Biochemist: One arginine on our target, the divalent-cation tolerance protein CutA, stands out because both chains of the starting antibody Fv meet it.

The target sequence is: MSARLVVLCASNSEEEARRIARAVVGKQLAACVNIVPGATSIYRWEGAIEEASEWLLLMKTTAAAYPHLEREIRALHSYSVPEIIALPIERGAESYLSWMDAGTVTGDAT

The starting Fv is: VH: QVQLVQSGAEVKKPGASVKVSCKASGYTFTKDYMHWVRQAPGQGLEWMGYIDPVDGYTKYNEKFKGKATMTSDTSASTAYMELSSLRSDDTAVYYCARQGTIIAALDYWGQGTTVTVSS VL: DIVMTQSPSTLSASVGDRVTITCKASQSIYDDLAWYQQKPGKAPKLLISDASSLRSGVPSRFSGSGSGTEFTLTISSLQPDDFATYFCQQYYKPPYTFGQGTKLEIK

Numbering runs sequentially along each chain. How is that arginine held?

Structural biologist: All the structures and binding effects here come from computation, not measurement. I mark antibody residues VH or VL; unmarked ones are CutA's. The arginine, Arg71, forms salt bridges with VL Asp32 and VL Asp50 and lies against VL Tyr91 and VH Ala104. VL Asp32 also pairs with Arg74, and VH Asp55 with Arg19.

Biochemist: What does the first candidate, VH K31D/I103L, do?

Structural biologist: Predicted binding is much weaker. Originally, VH Lys31 grazes Lys27, and VH Ile103 in CDR-H3 rests on Ala109 and Thr110. The candidate cannot be placed reliably, so no new contacts explain the loss. The starting design remains the current lead.

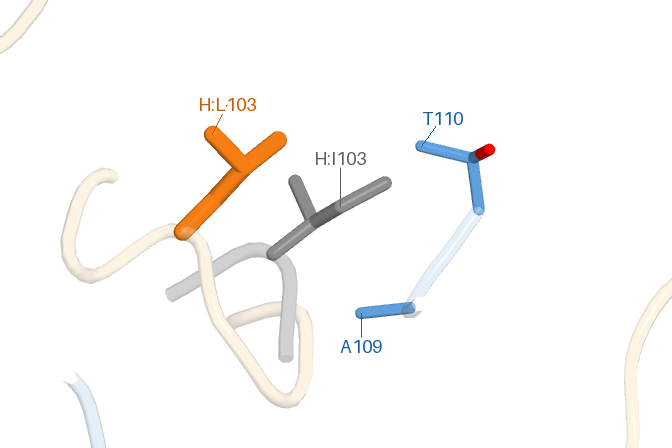
VH I103L beside Ala109 and Thr110, with the old side chain gray, the new one orange and target residues blue. In every panel, a dashed line is a polar contact in that particular model; only those that persist from model to model count as bonds in the text.

Biochemist: And VH D52Y alone?

Structural biologist: It gives stronger predicted binding and becomes the current lead. VH Asp52 in CDR-H2 has no lasting target contact, whereas tyrosine reaches Ala23, Lys27 and Leu76. The ring probably helps by covering their nonpolar surfaces, including the lysine's hydrocarbon stem. VH Tyr33 also gains contact with Leu76, although VH Ile102 loses a backbone hydrogen bond to His68.

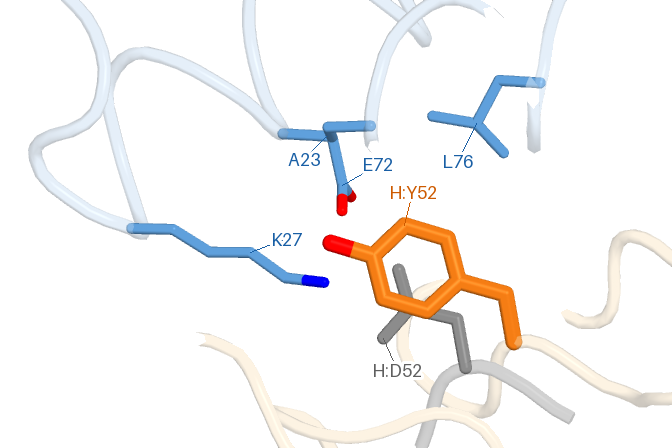
VH D52Y with target Ala23, Lys27, Glu72 and Leu76.

Biochemist: What about VH Y52I/K59W with VL P94M?

Structural biologist: Binding is predicted to be far weaker. The replacements remove the new ring, the hydrogen bond from VH Lys59 to the His77 backbone, and the VL proline resting on Ala75. With no dependable bound structure, I cannot apportion the loss.

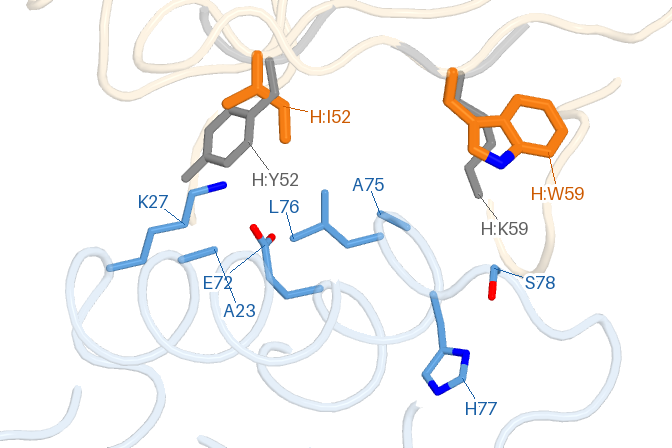
VH Y52I/K59W overlaid on the earlier design's pose, near target Ala23, Lys27, Leu76 and His77.

Biochemist: How does VH Y52W with VL Y92M fare?

Structural biologist: Predicted binding is about the same, so the current lead stays. VH Trp52 keeps Ala23 but trades Lys27 and Leu76 for Arg19. VL Met92 in CDR-L3 preserves both the packing against Arg74 and the hydrogen bond to it, which uses the antibody's backbone and so needs no tyrosine.

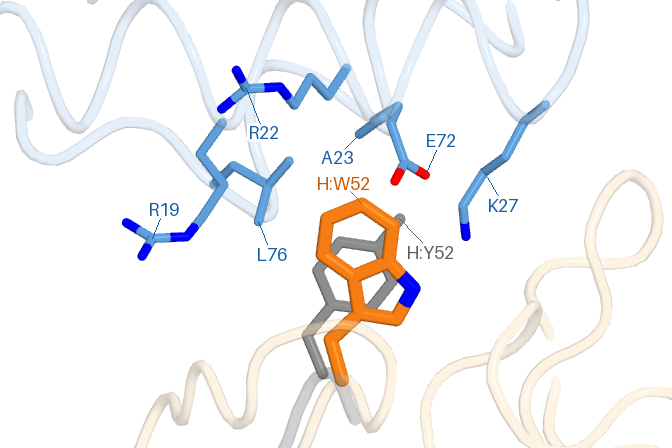
VH Y52W among target Arg19, Ala23, Lys27 and Leu76.

Biochemist: And VH D55Q/K59H?

Structural biologist: That pair weakens predicted binding. VH Gln55 still touches Arg19 and hydrogen-bonds to its backbone, but a neutral amide cannot keep the salt bridge. VH His59 only brushes Ala75, giving up the lysine's bond to His77. Either loss could matter.

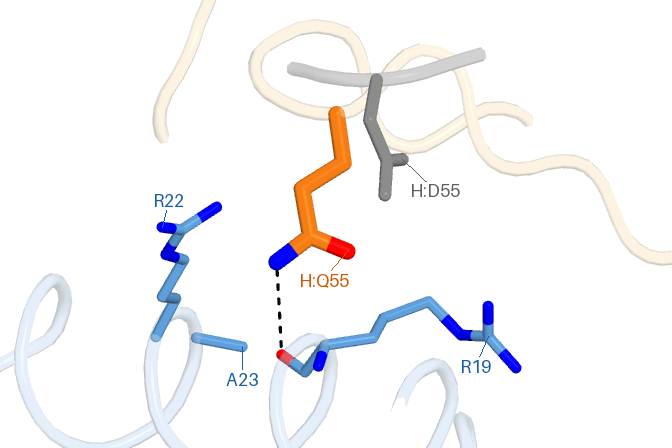
VH D55Q beside target Arg19, Arg22 and Ala23.

Biochemist: What happens with VH K31Q/Y52E/I102L?

Structural biologist: Modelled binding is much weaker, and the candidate's placement is uncertain. In the current lead, VH Ile102 lies against His68, Val105 and Ala109, and leucine might fit differently. Swapping the VH Tyr52 ring for a charge beside Ala23 and Leu76 is another plausible cost.

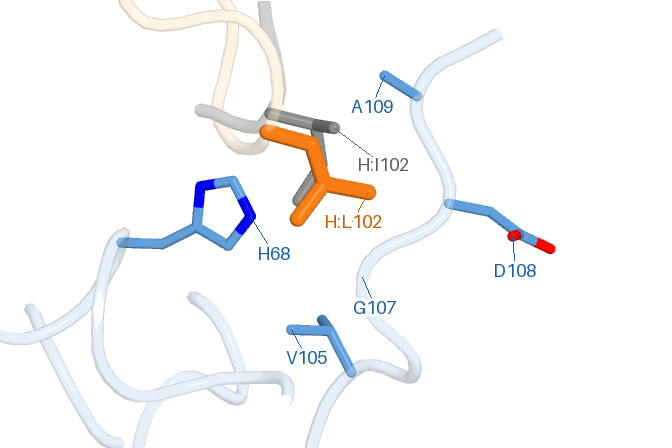
VH I102L with target His68, Val105 and Ala109.

Biochemist: How about VH Y52D/D55L with VL R55Q?

Structural biologist: The prediction is far weaker binding, with no trustworthy arrangement of the complex. VL Arg55 has no steady partner to lose, so I suspect the combined removal of the VH Tyr52 packing and the VH Asp55 salt bridge.

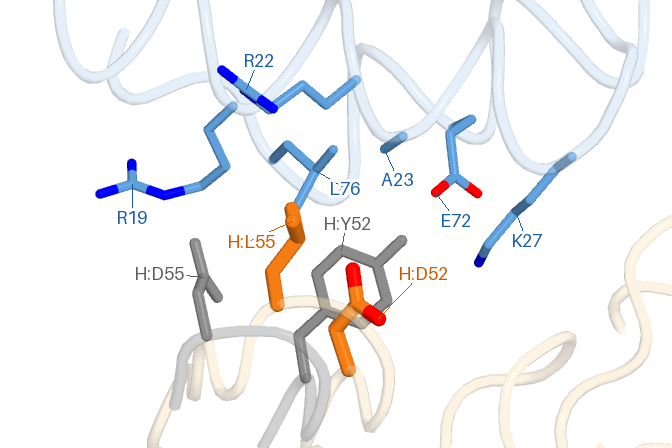
VH Y52D/D55L near target Arg19, Ala23, Lys27 and Leu76.

Biochemist: What comes of VH Y33N/Y50A/Y52F?

Structural biologist: Predicted binding is essentially unchanged, and the current lead stands. VH Asn33 in CDR-H1 hydrogen-bonds to Lys27 where the tyrosine bonds to Glu72. VH Ala50 loses a bond to the Ala75 backbone, while VH Phe52 covers Ala75 and Leu76. New hydrogen bonds, from VH Lys31 to Gln28 and from the VH Thr101 backbone to His68, may offset the losses.

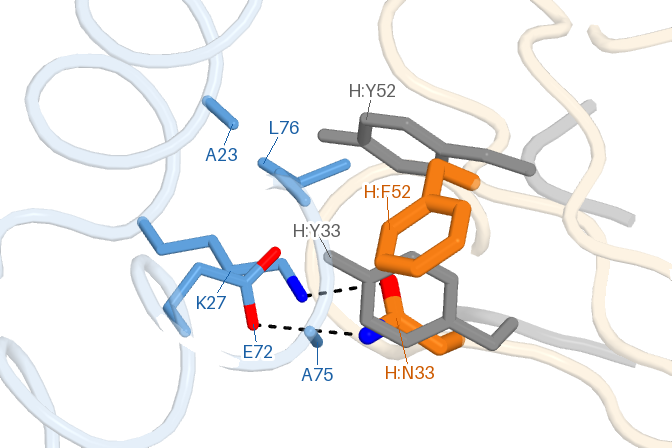
VH Y33N/Y52F with target Lys27, Glu72, Ala75 and Leu76.

Biochemist: And VH Y57F/Q99R?

Structural biologist: Predicted binding is stronger, so both replacements join the current lead. VH Phe57 lies against Arg19 and Leu76 just as tyrosine does. VH Arg99 in CDR-H3 reaches Arg71, where glutamine has no steady contact, and VH Lys59 gains a bond to the Ala75 backbone. Arginines can stack, but their like charges also repel, so the contacts only partly explain the gain, and neither replacement can take sole credit.

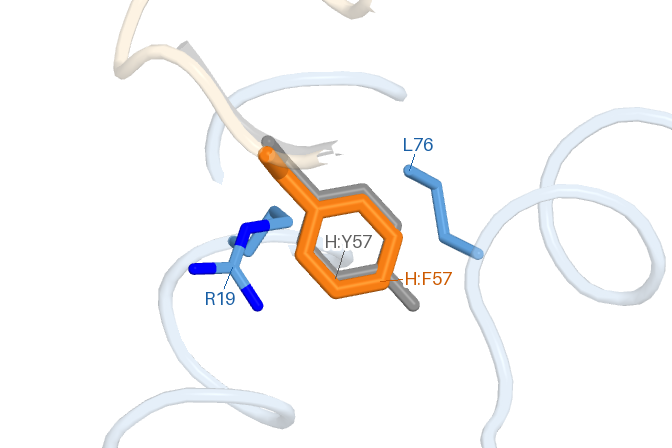
VH Y57F beside target Arg19 and Leu76.

Biochemist: What does VH Y50W/R99Y do?

Structural biologist: It makes predicted binding weaker. VH Trp50 touches Ala75 but lacks the tyrosine's hydrogen bond to that backbone, and VH Tyr99 hardly reaches Arg71. Removing the like charge apparently does not repay these losses.

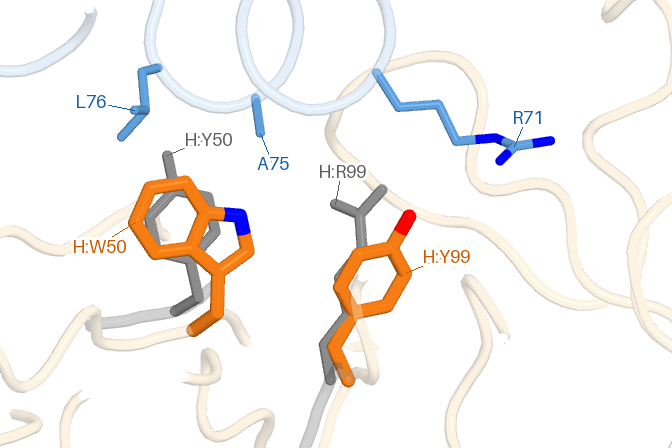
VH Y50W/R99Y with target Arg71, Ala75 and Leu76.

Biochemist: And VH Y33D/I103N?

Structural biologist: Binding is predicted to be weaker. VH Asp33 gains a salt bridge to Lys27, but it sheds the ring's packing and puts negative charge beside Glu72, a likely penalty. The bonds from VH Tyr50 and VH Lys59 to the target backbone also disappear. VH position 103 has no stable contact before or after.

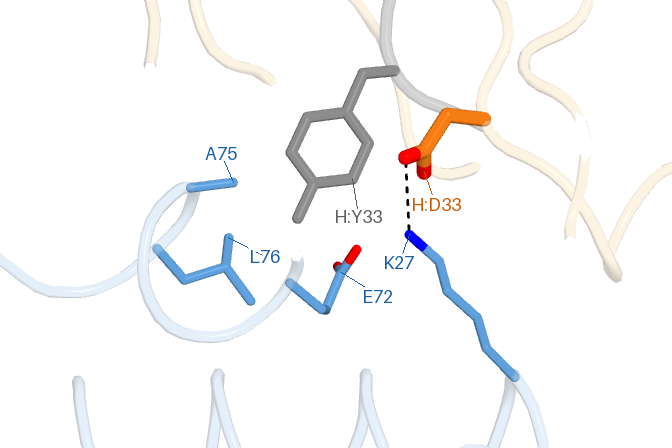
VH Y33D among target Lys27, Glu72, Ala75 and Leu76.

Biochemist: How does VH K31Q/I102F with VL Y30S fare?

Structural biologist: Stronger predicted binding makes this the current lead. VH Ile102 by now rests only on His68, whereas phenylalanine spans Leu29, His68, Val105 and Ala109, a largely nonpolar patch suited to a broad ring. VH Gln31 bonds to Lys27 through its own backbone, and VL position 30 has no steady contact either way. The ring is a plausible contributor, but its effect is not isolated.

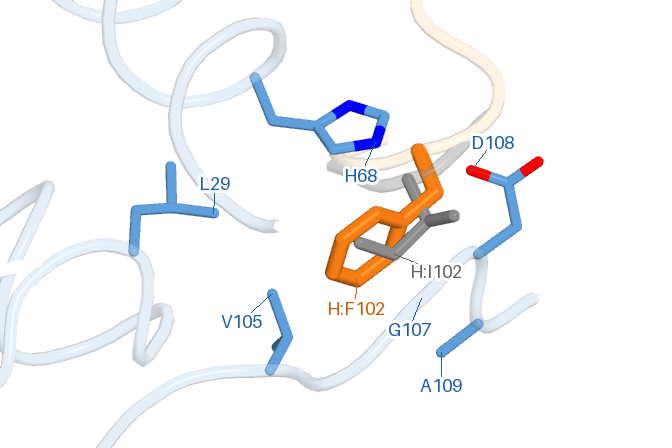
VH I102F with target Leu29, His68, Val105 and Ala109.

Biochemist: What about VH Q31Y/Y52H/T101F?

Structural biologist: Predicted binding comes out weaker. VH Tyr31 keeps the backbone bond and adds packing against Lys27. VH His52 exchanges contact with Ala23 for a hydrogen bond to Lys27, and VH Phe101 keeps the threonine's contact with Leu29 but loses Lys27. The salt bridge from VH Asp55 to Arg19 also goes, which may help outweigh the additions.

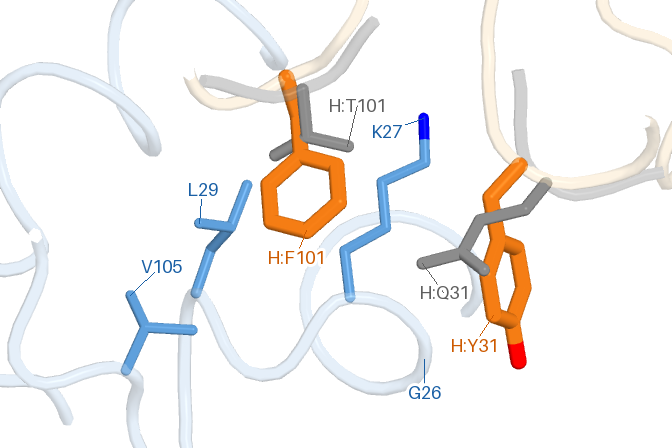
VH Q31Y/T101F near target Gly26, Lys27, Leu29 and Val105.

Biochemist: And VH F57Y/F102E?

Structural biologist: Weaker binding is the prediction. VH Tyr57 retains Arg19 and Leu76, but VH Glu102 holds none of the patch that phenylalanine covers, probably because a carboxylate prefers water to that surface. VH Arg99 gains a salt bridge to Glu72, though it also comes near the positive Lys27.

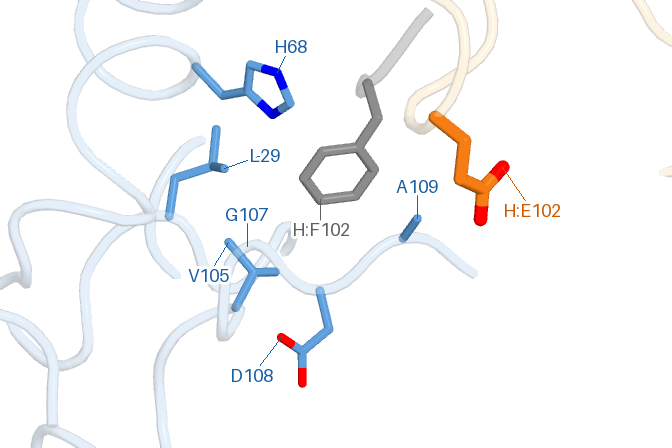
VH F102E with target Leu29, His68, Val105 and Ala109.

Biochemist: What happens with VH Y33H and VL D32W/K93L?

Structural biologist: Predicted binding is much weaker. VL Trp32 in CDR-L1 lies against Glu70, Arg71 and Arg74 but forfeits the aspartate's salt bridges to the arginines. VH His33 keeps the Glu72 hydrogen bond without the tyrosine's packing, and VL Leu93 settles against Ser80, which lysine only grazes. Lost charge pairing seems the likeliest cause, although the replacements come together.

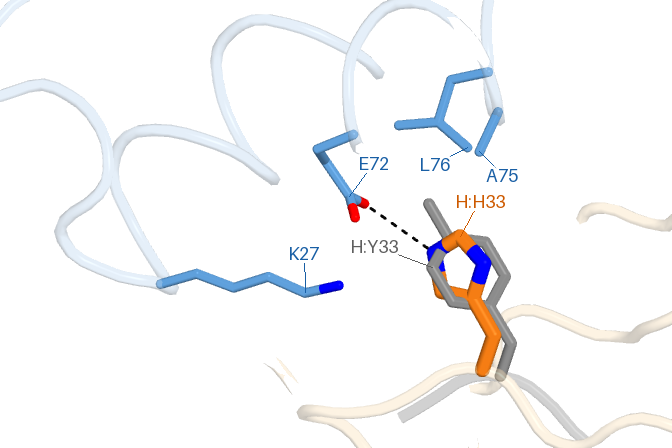
VH Y33H beside target Lys27, Glu72, Ala75 and Leu76.

Biochemist: Which design is best overall?

Structural biologist: The one carrying VH K31Q/D52Y/Y57F/Q99R/I102F and VL Y30S. Its predicted binding is much stronger than the starting design's, with moderate confidence in the modelled interface.

Its sequence is: VH: QVQLVQSGAEVKKPGASVKVSCKASGYTFTQDYMHWVRQAPGQGLEWMGYIYPVDGFTKYNEKFKGKATMTSDTSASTAYMELSSLRSDDTAVYYCARRGTFIAALDYWGQGTTVTVSS VL: DIVMTQSPSTLSASVGDRVTITCKASQSISDDLAWYQQKPGKAPKLLISDASSLRSGVPSRFSGSGSGTEFTLTISSLQPDDFATYFCQQYYKPPYTFGQGTKLEIK

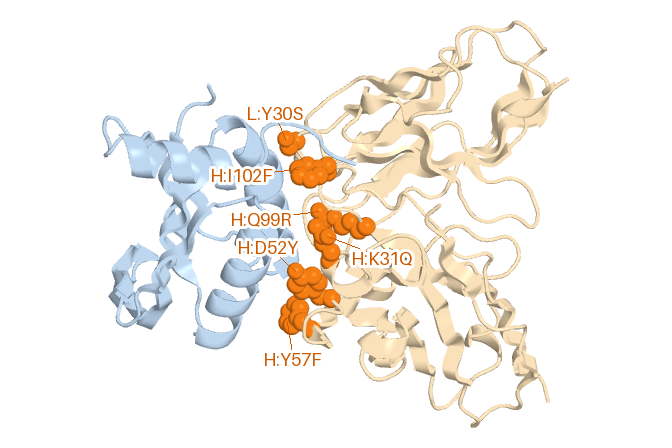
The whole final complex, with CutA pale blue, the Fv pale orange and side chains that differ from the start as orange spheres.

Biochemist: So what does CutA want from a binder?

Structural biologist: The predictions favor acidic partners for its arginines: VL Asp32 and VL Asp50 at Arg71, the former also serving Arg74, and VH Asp55 at Arg19. They also favor hydrophobic rings, at VH 52 near Ala23, VH 57 over Arg19 and Leu76, and VH 102 on the patch around Leu29 and Val105. Only the tyrosine at VH 52 is tested alone, while tryptophan and phenylalanine there hold level in combinations.

VH Arg99 is accommodated despite its charge. VH Tyr33, VH Tyr50 and VH Lys59 supply hydrogen bonds to Glu72 and the nearby backbone, though one candidate does about as well with other bonds. The predictions argue against acidic side chains at VH 33, 52 or 102, and against trading the aspartates' salt bridges for neutral contacts or extra bulk.